# A minibinder against ribosomal protein eS24

The surface covered by this binder had two neighbouring parts: a strand running into a loop of proline and leucines, and a short helix displaying methionine, phenylalanine and valine among acidic residues. It belonged to small ribosomal subunit protein eS24 from an unclassified Candidatus Bathyarchaeota archaeon.

Target sequence: MELKHVTYRYNPLLERKEVYFEIDHSDVGSTPKRAEVRKLLAEHFGVEVGKVIVRKIETTTGTMVTRGEAHIYDSVEMAMFVEPDYILKRNQVITEEGEKAEEASEG

Starting binder, with 72 residues and three helices: GGEEEGESSEERARRRAGGEPPTAKDYIEDFLEVRRNAYRKIEKYRSGALERLDRARLPRLFAKLLRLLAAQ

Computed backbone of the complex, before any changes:
Amino acid sequence: MELKHVTYRYNPLLERKEVYFEIDHSDVGSTPKRAEVRKLLAEHFGVEVGKVIVRKIETTTGTMVTRGEAHIYDSVEMAMFVEPDYILKRNQVITEEGEKAEEASEG
Amino acid sequence: GGEEEGESSEERARRRAGGEPPTAKDYIEDFLEVRRNAYRKIEKYRSGALERLDRARLPRLFAKLLRLLAAQ
Repeated sequence: MELKHVTYRYNPLLERKEVYFEIDHSDVGSTPKRAEVRKLLAEHFGVEVGKVIVRKIETTTGTMVTRGEAHIYDSVEMAMFVEPDYILKRNQVITEEGEKAEEASEG
Repeated sequence: GGEEEGESSEERARRRAGGEPPTAKDYIEDFLEVRRNAYRKIEKYRSGALERLDRARLPRLFAKLLRLLAAQ
């Protein structure tokens, strides 16, 4: 899958990029998962995936194109402060109980 | 020139998607949204969540808002 039509605006108050993007997923044929989108955006912008919060994903029926909105924060701490809990849970930043989710170890 | 009348939610979303910098109104609305969400979190999480929220962040954000407004 491939990012297309990426645009963003920087919000200096909230210390984040406000990103609008499209994904062409004709190679895999299915709607991208939120975790996969976070990884694509992190790679595109050269940032840690923990700083990427996907806000909205929407696939047009009958197409292999998904449109979305994301916020990329300068720090995870700011993301956790600014974003509502339901968004943090969807992005697996916090647990169901509201605690910071533990990141997987990488060897 | 002339001052623009109130902007609808849809018009604002289109402008932001086009990459325009935040306006003073955008900053104020952003701050108010963050403040509302912070209070919702405090209400939901009586002891543990309060520590996660770092309550000093809200006053610091307000001070930053004032700096950005003054720079316009």

All structures and binding outcomes described here were computed, not measured. Each design was made by swapping residues in the working design, the best up to that point, and was compared with it.

## 1. Pro21Glu + Ala56Arg

Binder Pro21, in the loop after helix 1, only grazed target Arg9, while Ala56 in helix 3 had no regular partner. The design ranked about the same, and neither swap was kept. Despite its complementary charge, Glu21 also only grazed Arg9, and Arg56 found nothing to hold.

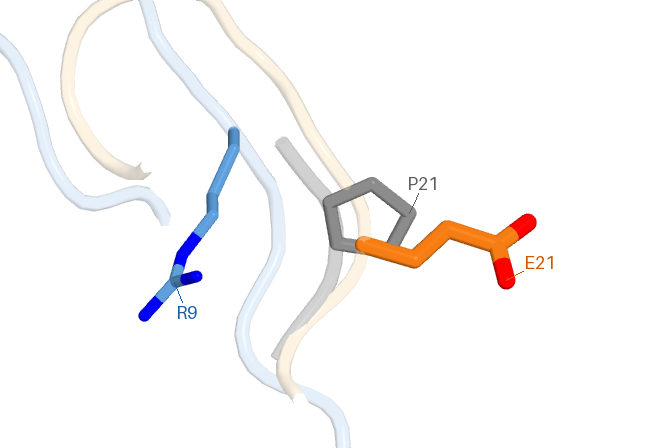
Pro21Glu beside target Arg9, with the old side chain in gray, the new one in orange and the target in blue. These views use one predicted model apiece and draw its polar contacts as dashes; a bond that most other predictions lack is treated as absent in the text.

## 2. Ala13Ser

Ala13, in the binder's first helix, made no lasting contact with the target. Serine was predicted to boost binding and entered the working design. It made no lasting contact either, so the contacts did not explain the gain.

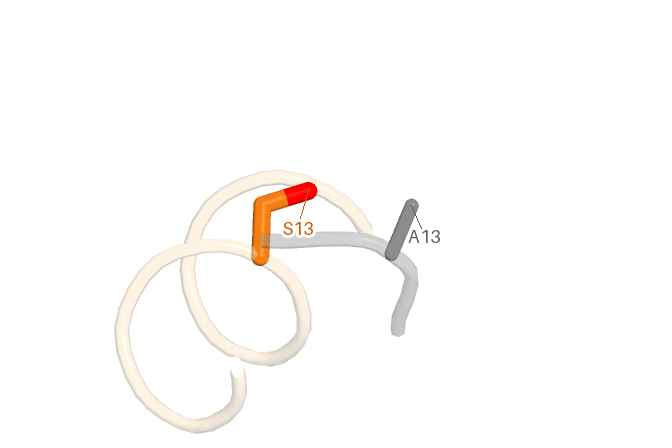
Ala13Ser, with the old binder laid onto the new pose and no target residue near enough to draw.

## 3. Gly19Ser + Arg60Leu

Neither Gly19, in the loop after binder helix 1, nor Arg60, in helix 3, engaged the target. The pair was predicted to bind better, and both swaps were carried forward.

The new residues also stayed out of contact, but the interface shifted. Binder Tyr45 gained a hydrogen bond to target Lys89, and binder Leu50 and Leu53 settled against target Met80. Binder Arg16 no longer lay near the like charge of target Arg9, while some packing against target Pro12 and Pro84 was lost. Better burial of the methionine and less repulsion may have helped, though neither swap could be credited alone.

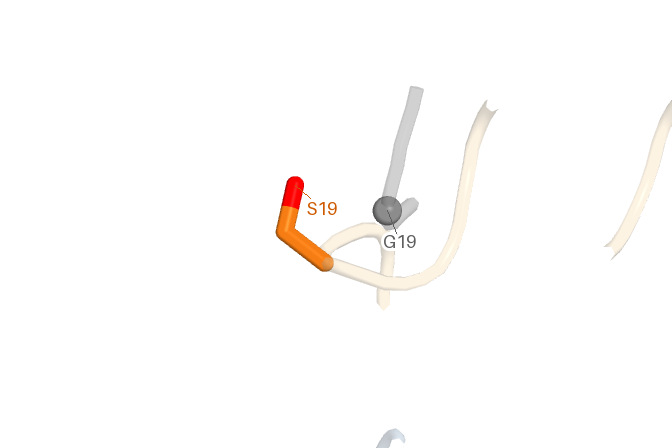
Gly19Ser, with no target residue near enough to draw.

## 4. Lys41Arg

From binder helix 2, Lys41 hydrogen-bonded to the backbone of target Met80, Phe81 and Glu83 and rested against Asp85. Arginine was predicted to diminish binding, so lysine stayed.

Arg41 lost the bond to Met80, and binder Tyr45 lost its contacts with target Lys89 and Glu97. Lysine's compact ammonium group probably fitted the carbonyls at the end of the target helix better than a broad, flat guanidinium group did.

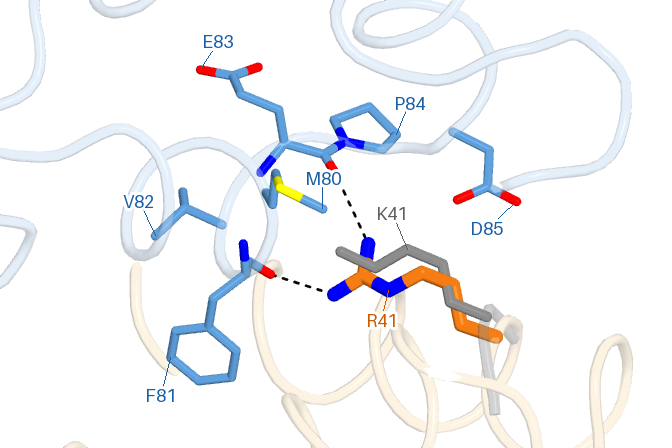
Lys41Arg beside the target stretch from Met80 to Asp85.

## 5. Pro21Gln + Lys41Arg

Binder Pro21 now had no regular partner, whereas Lys41 held the target backbone at Met80, Phe81 and Glu83. This design ranked lower and was set aside.

Gln21 merely brushed target Arg9, and Arg41 again missed Met80. Binder Arg16 also came near the like charges of target Arg9 and the target's own Arg16. The Lys41Arg swap, already unfavorable alone, could have accounted for the result.

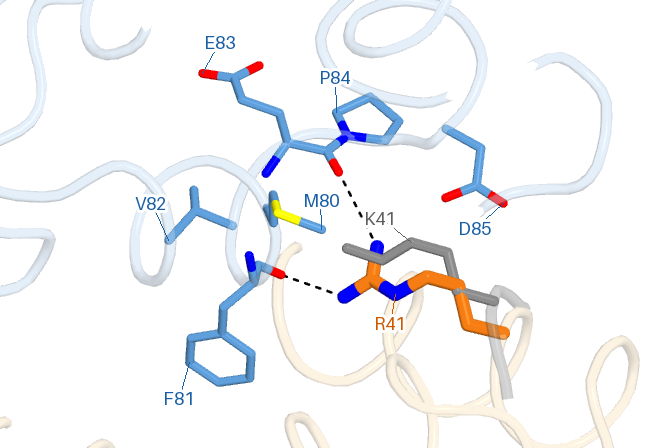
Lys41Arg with target Met80, Phe81, Glu83 and their neighbours.

## 6. Val34Phe + Ala49Lys

Val34 in binder helix 2 nestled against target Leu14, Phe81 and Val82, bridging the two parts of the site. Ala49 in helix 3 just reached target Glu99. The design was expected to be a far weaker binder and was dropped.

It could not be placed reliably on the target, so its new contacts were unknown. A phenyl ring may have been too large for valine's niche, but an effect of the added lysine could not be excluded.

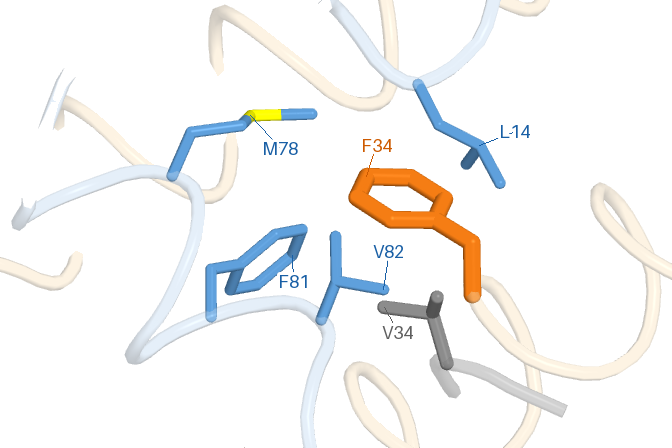
Val34Phe with target Leu14, Met78, Phe81 and Val82.

## 7. Lys41Arg + Leu65Met

Binder Lys41 capped the target helix through its backbone bonds, and Leu65 in helix 3 lay against target Leu13. Together the swaps were predicted to diminish binding, leaving the working design unchanged.

Met65 still touched Leu13. Arg41 formed a salt bridge with target Asp85, but binder Lys44 lost its own bridge to that residue, and the bonds to target Met80 and Lys89 were again missing. The new ion pair apparently just replaced an existing one.

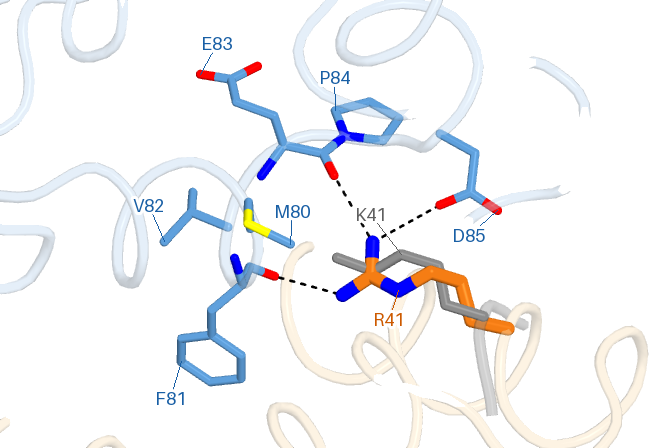
Lys41Arg alongside target residues Met80 through Asp85.

## 8. Glu11Thr + Lys41Val

Glu11 in binder helix 1 had no consistent target contact, while Lys41 donated hydrogen bonds to the target backbone. The design ranked far lower and was discarded.

No dependable model of the complex emerged. Valine's short, nonpolar side chain cannot make lysine's bonds, which made it the likelier cause, although it was not tested alone.

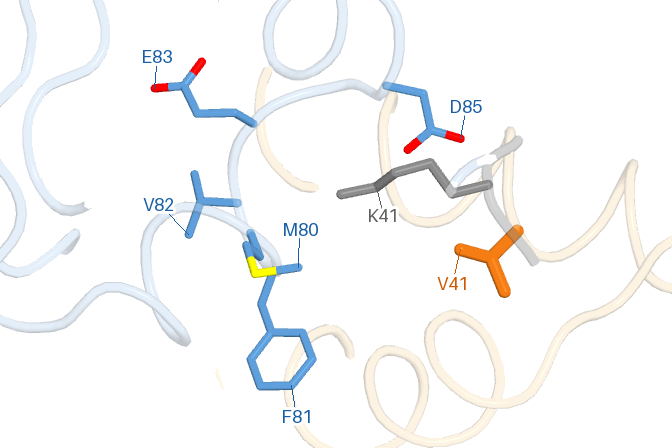
Lys41Val with target Met80, Phe81, Val82, Glu83 and Asp85.

## 9. Glu7Leu

Glu7 sat in the binder's opening loop, without a partner on the target. Predicted binding was essentially unchanged, and glutamate was retained. Leu7 also stayed clear of the target, presumably leaving its hydrophobic side chain nothing to contribute.

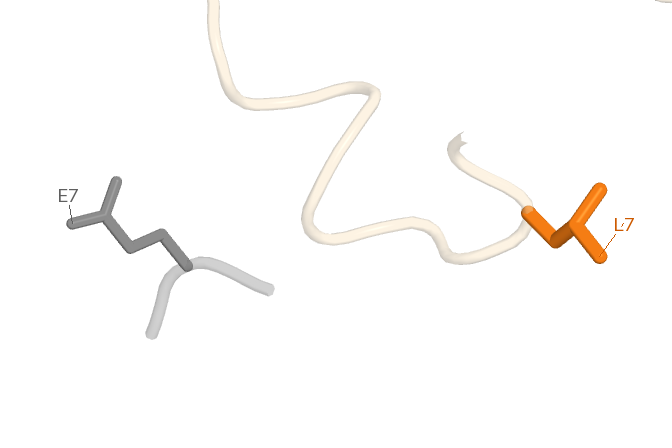
Glu7Leu, with the old binder overlaid on the new pose and no target residue within drawing range.

## 10. Pro21Gln + Glu33Asp

Neither the binder's loop residue Pro21 nor Glu33 in helix 2 touched the target consistently. This combination was predicted to bind worse and was not adopted.

Gln21 made a backbone hydrogen bond with target Arg9, and Asp33 remained unpaired. Helix 1 gained hydrogen bonds but brought binder Glu10 near the like charge of target Glu58, while binder Tyr45 and Leu50 left target Glu97 and Met80, respectively. That trade may have been unfavorable, or aspartate's poorer helix propensity may have mattered.

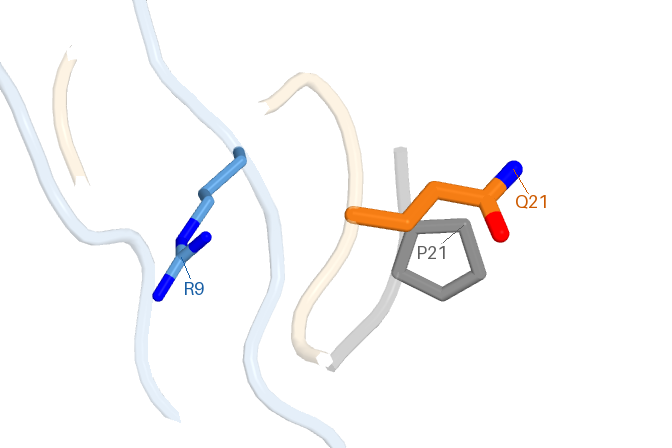
Pro21Gln next to target Arg9.

## 11. Leu65Met

Leu65, toward the end of binder helix 3, leaned on target Leu13. With methionine there, the design was predicted to bind far worse, and leucine stayed.

Met65 kept the contact, and binder Leu68 even regained target Pro12, so the contacts did not explain the large drop. Methionine's flexibility might have carried a cost, but the same swap accompanied a smaller loss in design 7, which argued against a simple additive penalty.

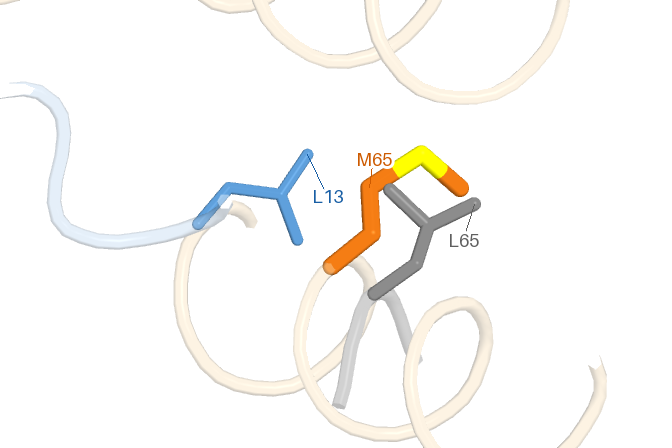
Leu65Met next to target Leu13.

## 12. Arg46Gly

Arg46 lay in the loop joining binder helices 2 and 3 and made no persistent target contact. The glycine design ranked far lower and was rejected.

Gly46 had no partner either, but binder Leu50 and Leu53 both came off target Met80, and binder Lys41 no longer rested on target Asp85. Glycine probably loosened or reshaped the turn that positioned these residues.

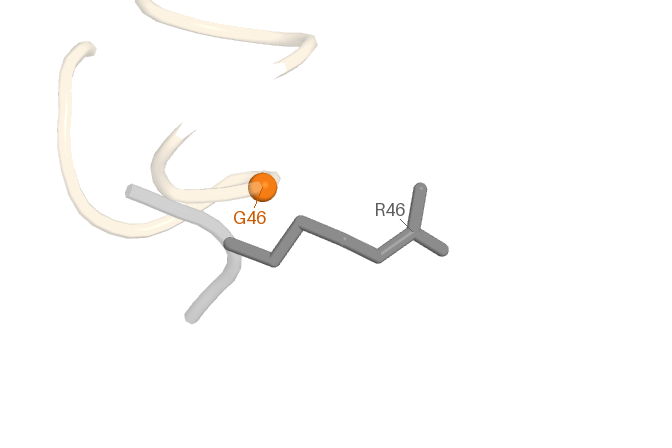
Arg46Gly, with no target residue close enough to appear.

## 13. Val34Phe + Arg57His

Binder Val34 touched target Leu14, Phe81 and Val82. Arg57 in helix 3 formed a salt bridge with target Glu77 and lay against Phe81. A far weaker binder was expected from these swaps, and neither was kept.

Phe34 lost Leu14, and His57 kept Phe81 but lost the salt bridge. Binder Asp54 and Leu58 also parted from Phe81. The bulky phenyl ring may have wedged the surfaces apart, while histidine, shorter and mostly neutral, was probably a poor partner for glutamate. Their separate shares were unknown.

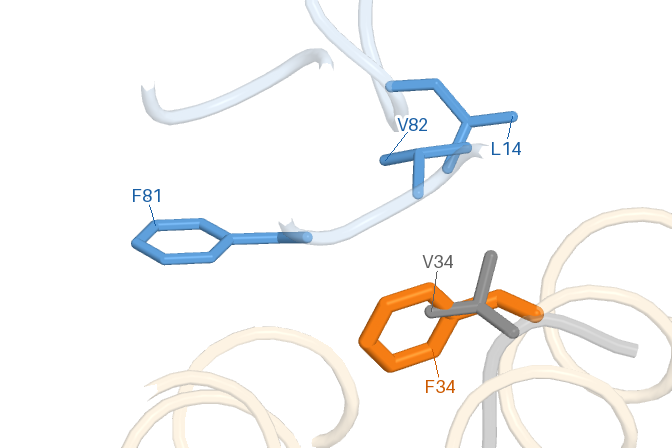
Val34Phe with target Leu14, Phe81 and Val82.

## 14. Gly18Ala

Gly18, just beyond binder helix 1, made glancing contact with target Tyr8 and Arg9. The design ranked level with the working design, which stood unchanged. Ala18 formed a hydrogen bond from backbone to backbone with Arg9 and touched target Tyr20, but these additions at the rim brought no evident advantage.

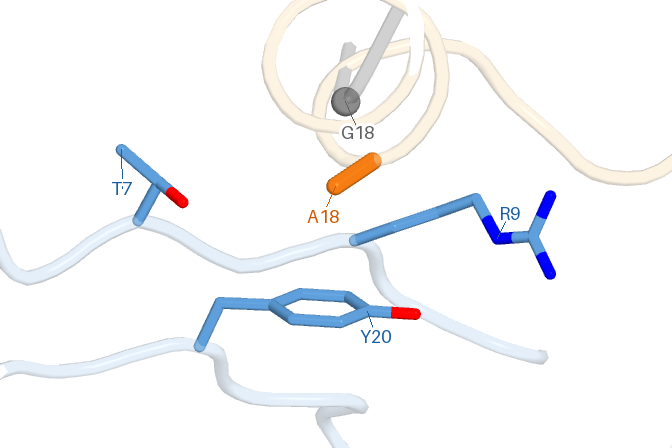
Gly18Ala with target Thr7, Arg9 and Tyr20.

## 15. Val34Ala + Lys44Val

In binder helix 2, Val34 sat among target Leu14, Phe81 and Val82, and Lys44 paired with target Asp85 near the like charge of Lys89. The design was predicted to bind worse and went no further.

Ala34 scarcely reached valine's partners, and Val44 lost touch with the target. New contacts from binder Asn37 and Ala38 apparently did not make up for the missing hydrophobic packing and salt bridge, though either loss could have dominated.

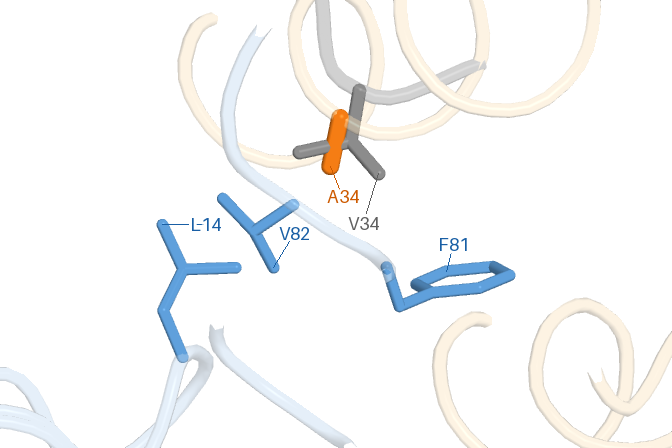
Val34Ala with target Leu14, Phe81 and Val82.

## 16. Gly48Pro + Arg57Leu

Binder Gly48, in the loop before helix 3, skimmed target Glu99, while Arg57 engaged target Glu77 and Phe81. The swaps were predicted to diminish binding greatly and were not retained.

Pro48 had no partner, and Leu57 touched Phe81 but could not pair with Glu77. Binder Leu50 and Asp54 slipped off target Met80 and Phe81, respectively. The lost charge, a turn strained by proline, or both could have been responsible.

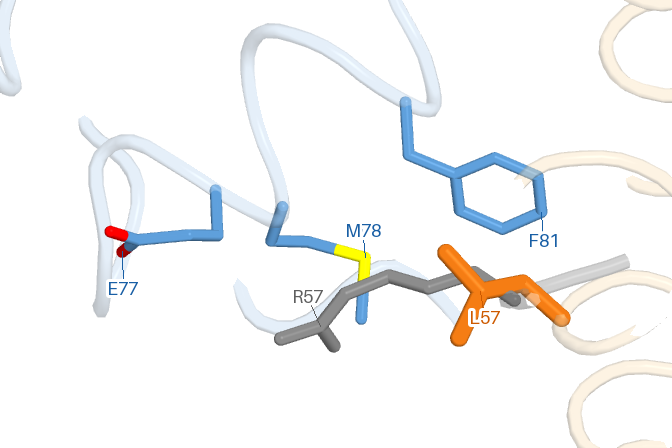
Arg57Leu with target Glu77, Met78 and Phe81.

## The final design and the target's preferences

Design 3 was the best overall. It carried Ala13Ser + Gly19Ser + Arg60Leu, ranked far higher than the start and had a confidently predicted interface. None of its swapped residues touched the target consistently, so their benefit was presumably indirect.

Final sequence: GGEEEGESSEERSRRRAGSEPPTAKDYIEDFLEVRRNAYRKIEKYRSGALERLDRARLPLLFAKLLRLLAAQ

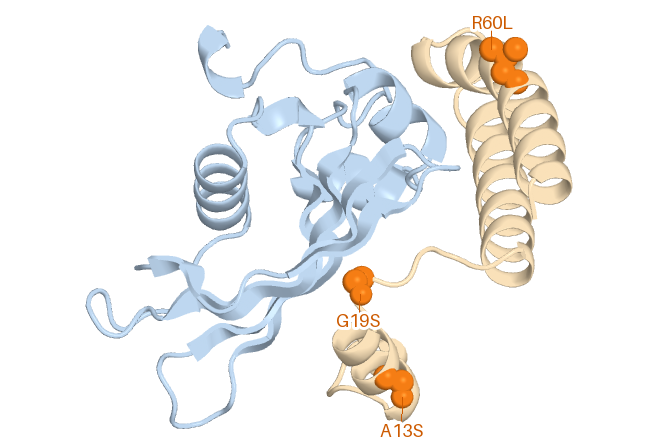
The final complex, with the target in pale blue, the binder in pale orange and side chains that differ from the start as orange spheres.

The predictions favored a hydrophobic face spanning both parts of the site. At its centre, binder position 34 was best served by valine against target Leu14, Phe81 and Val82. Larger and smaller replacements both ranked lower, though always alongside another swap. Binder Tyr27, Leu61, Leu65 and Leu68 covered target Leu13, with leucine preferred to methionine at 65, while binder Leu50, Leu53 and Leu58 covered target Met80 and Phe81.

Around that face, the predictions favored well-placed positive charges. The clearest case was lysine at binder position 41, bonding to the target backbone, where even arginine fell short. Paired swaps also suggested keeping binder Arg57 for target Glu77 and binder Lys44 for target Asp85. The predictions argued against glycine at binder position 46 and, less certainly, proline at 48, in the turn that carried Tyr45 and led into the leucines over target Met80. Extra contacts around target Arg9 brought no predicted gain in the designs that made them.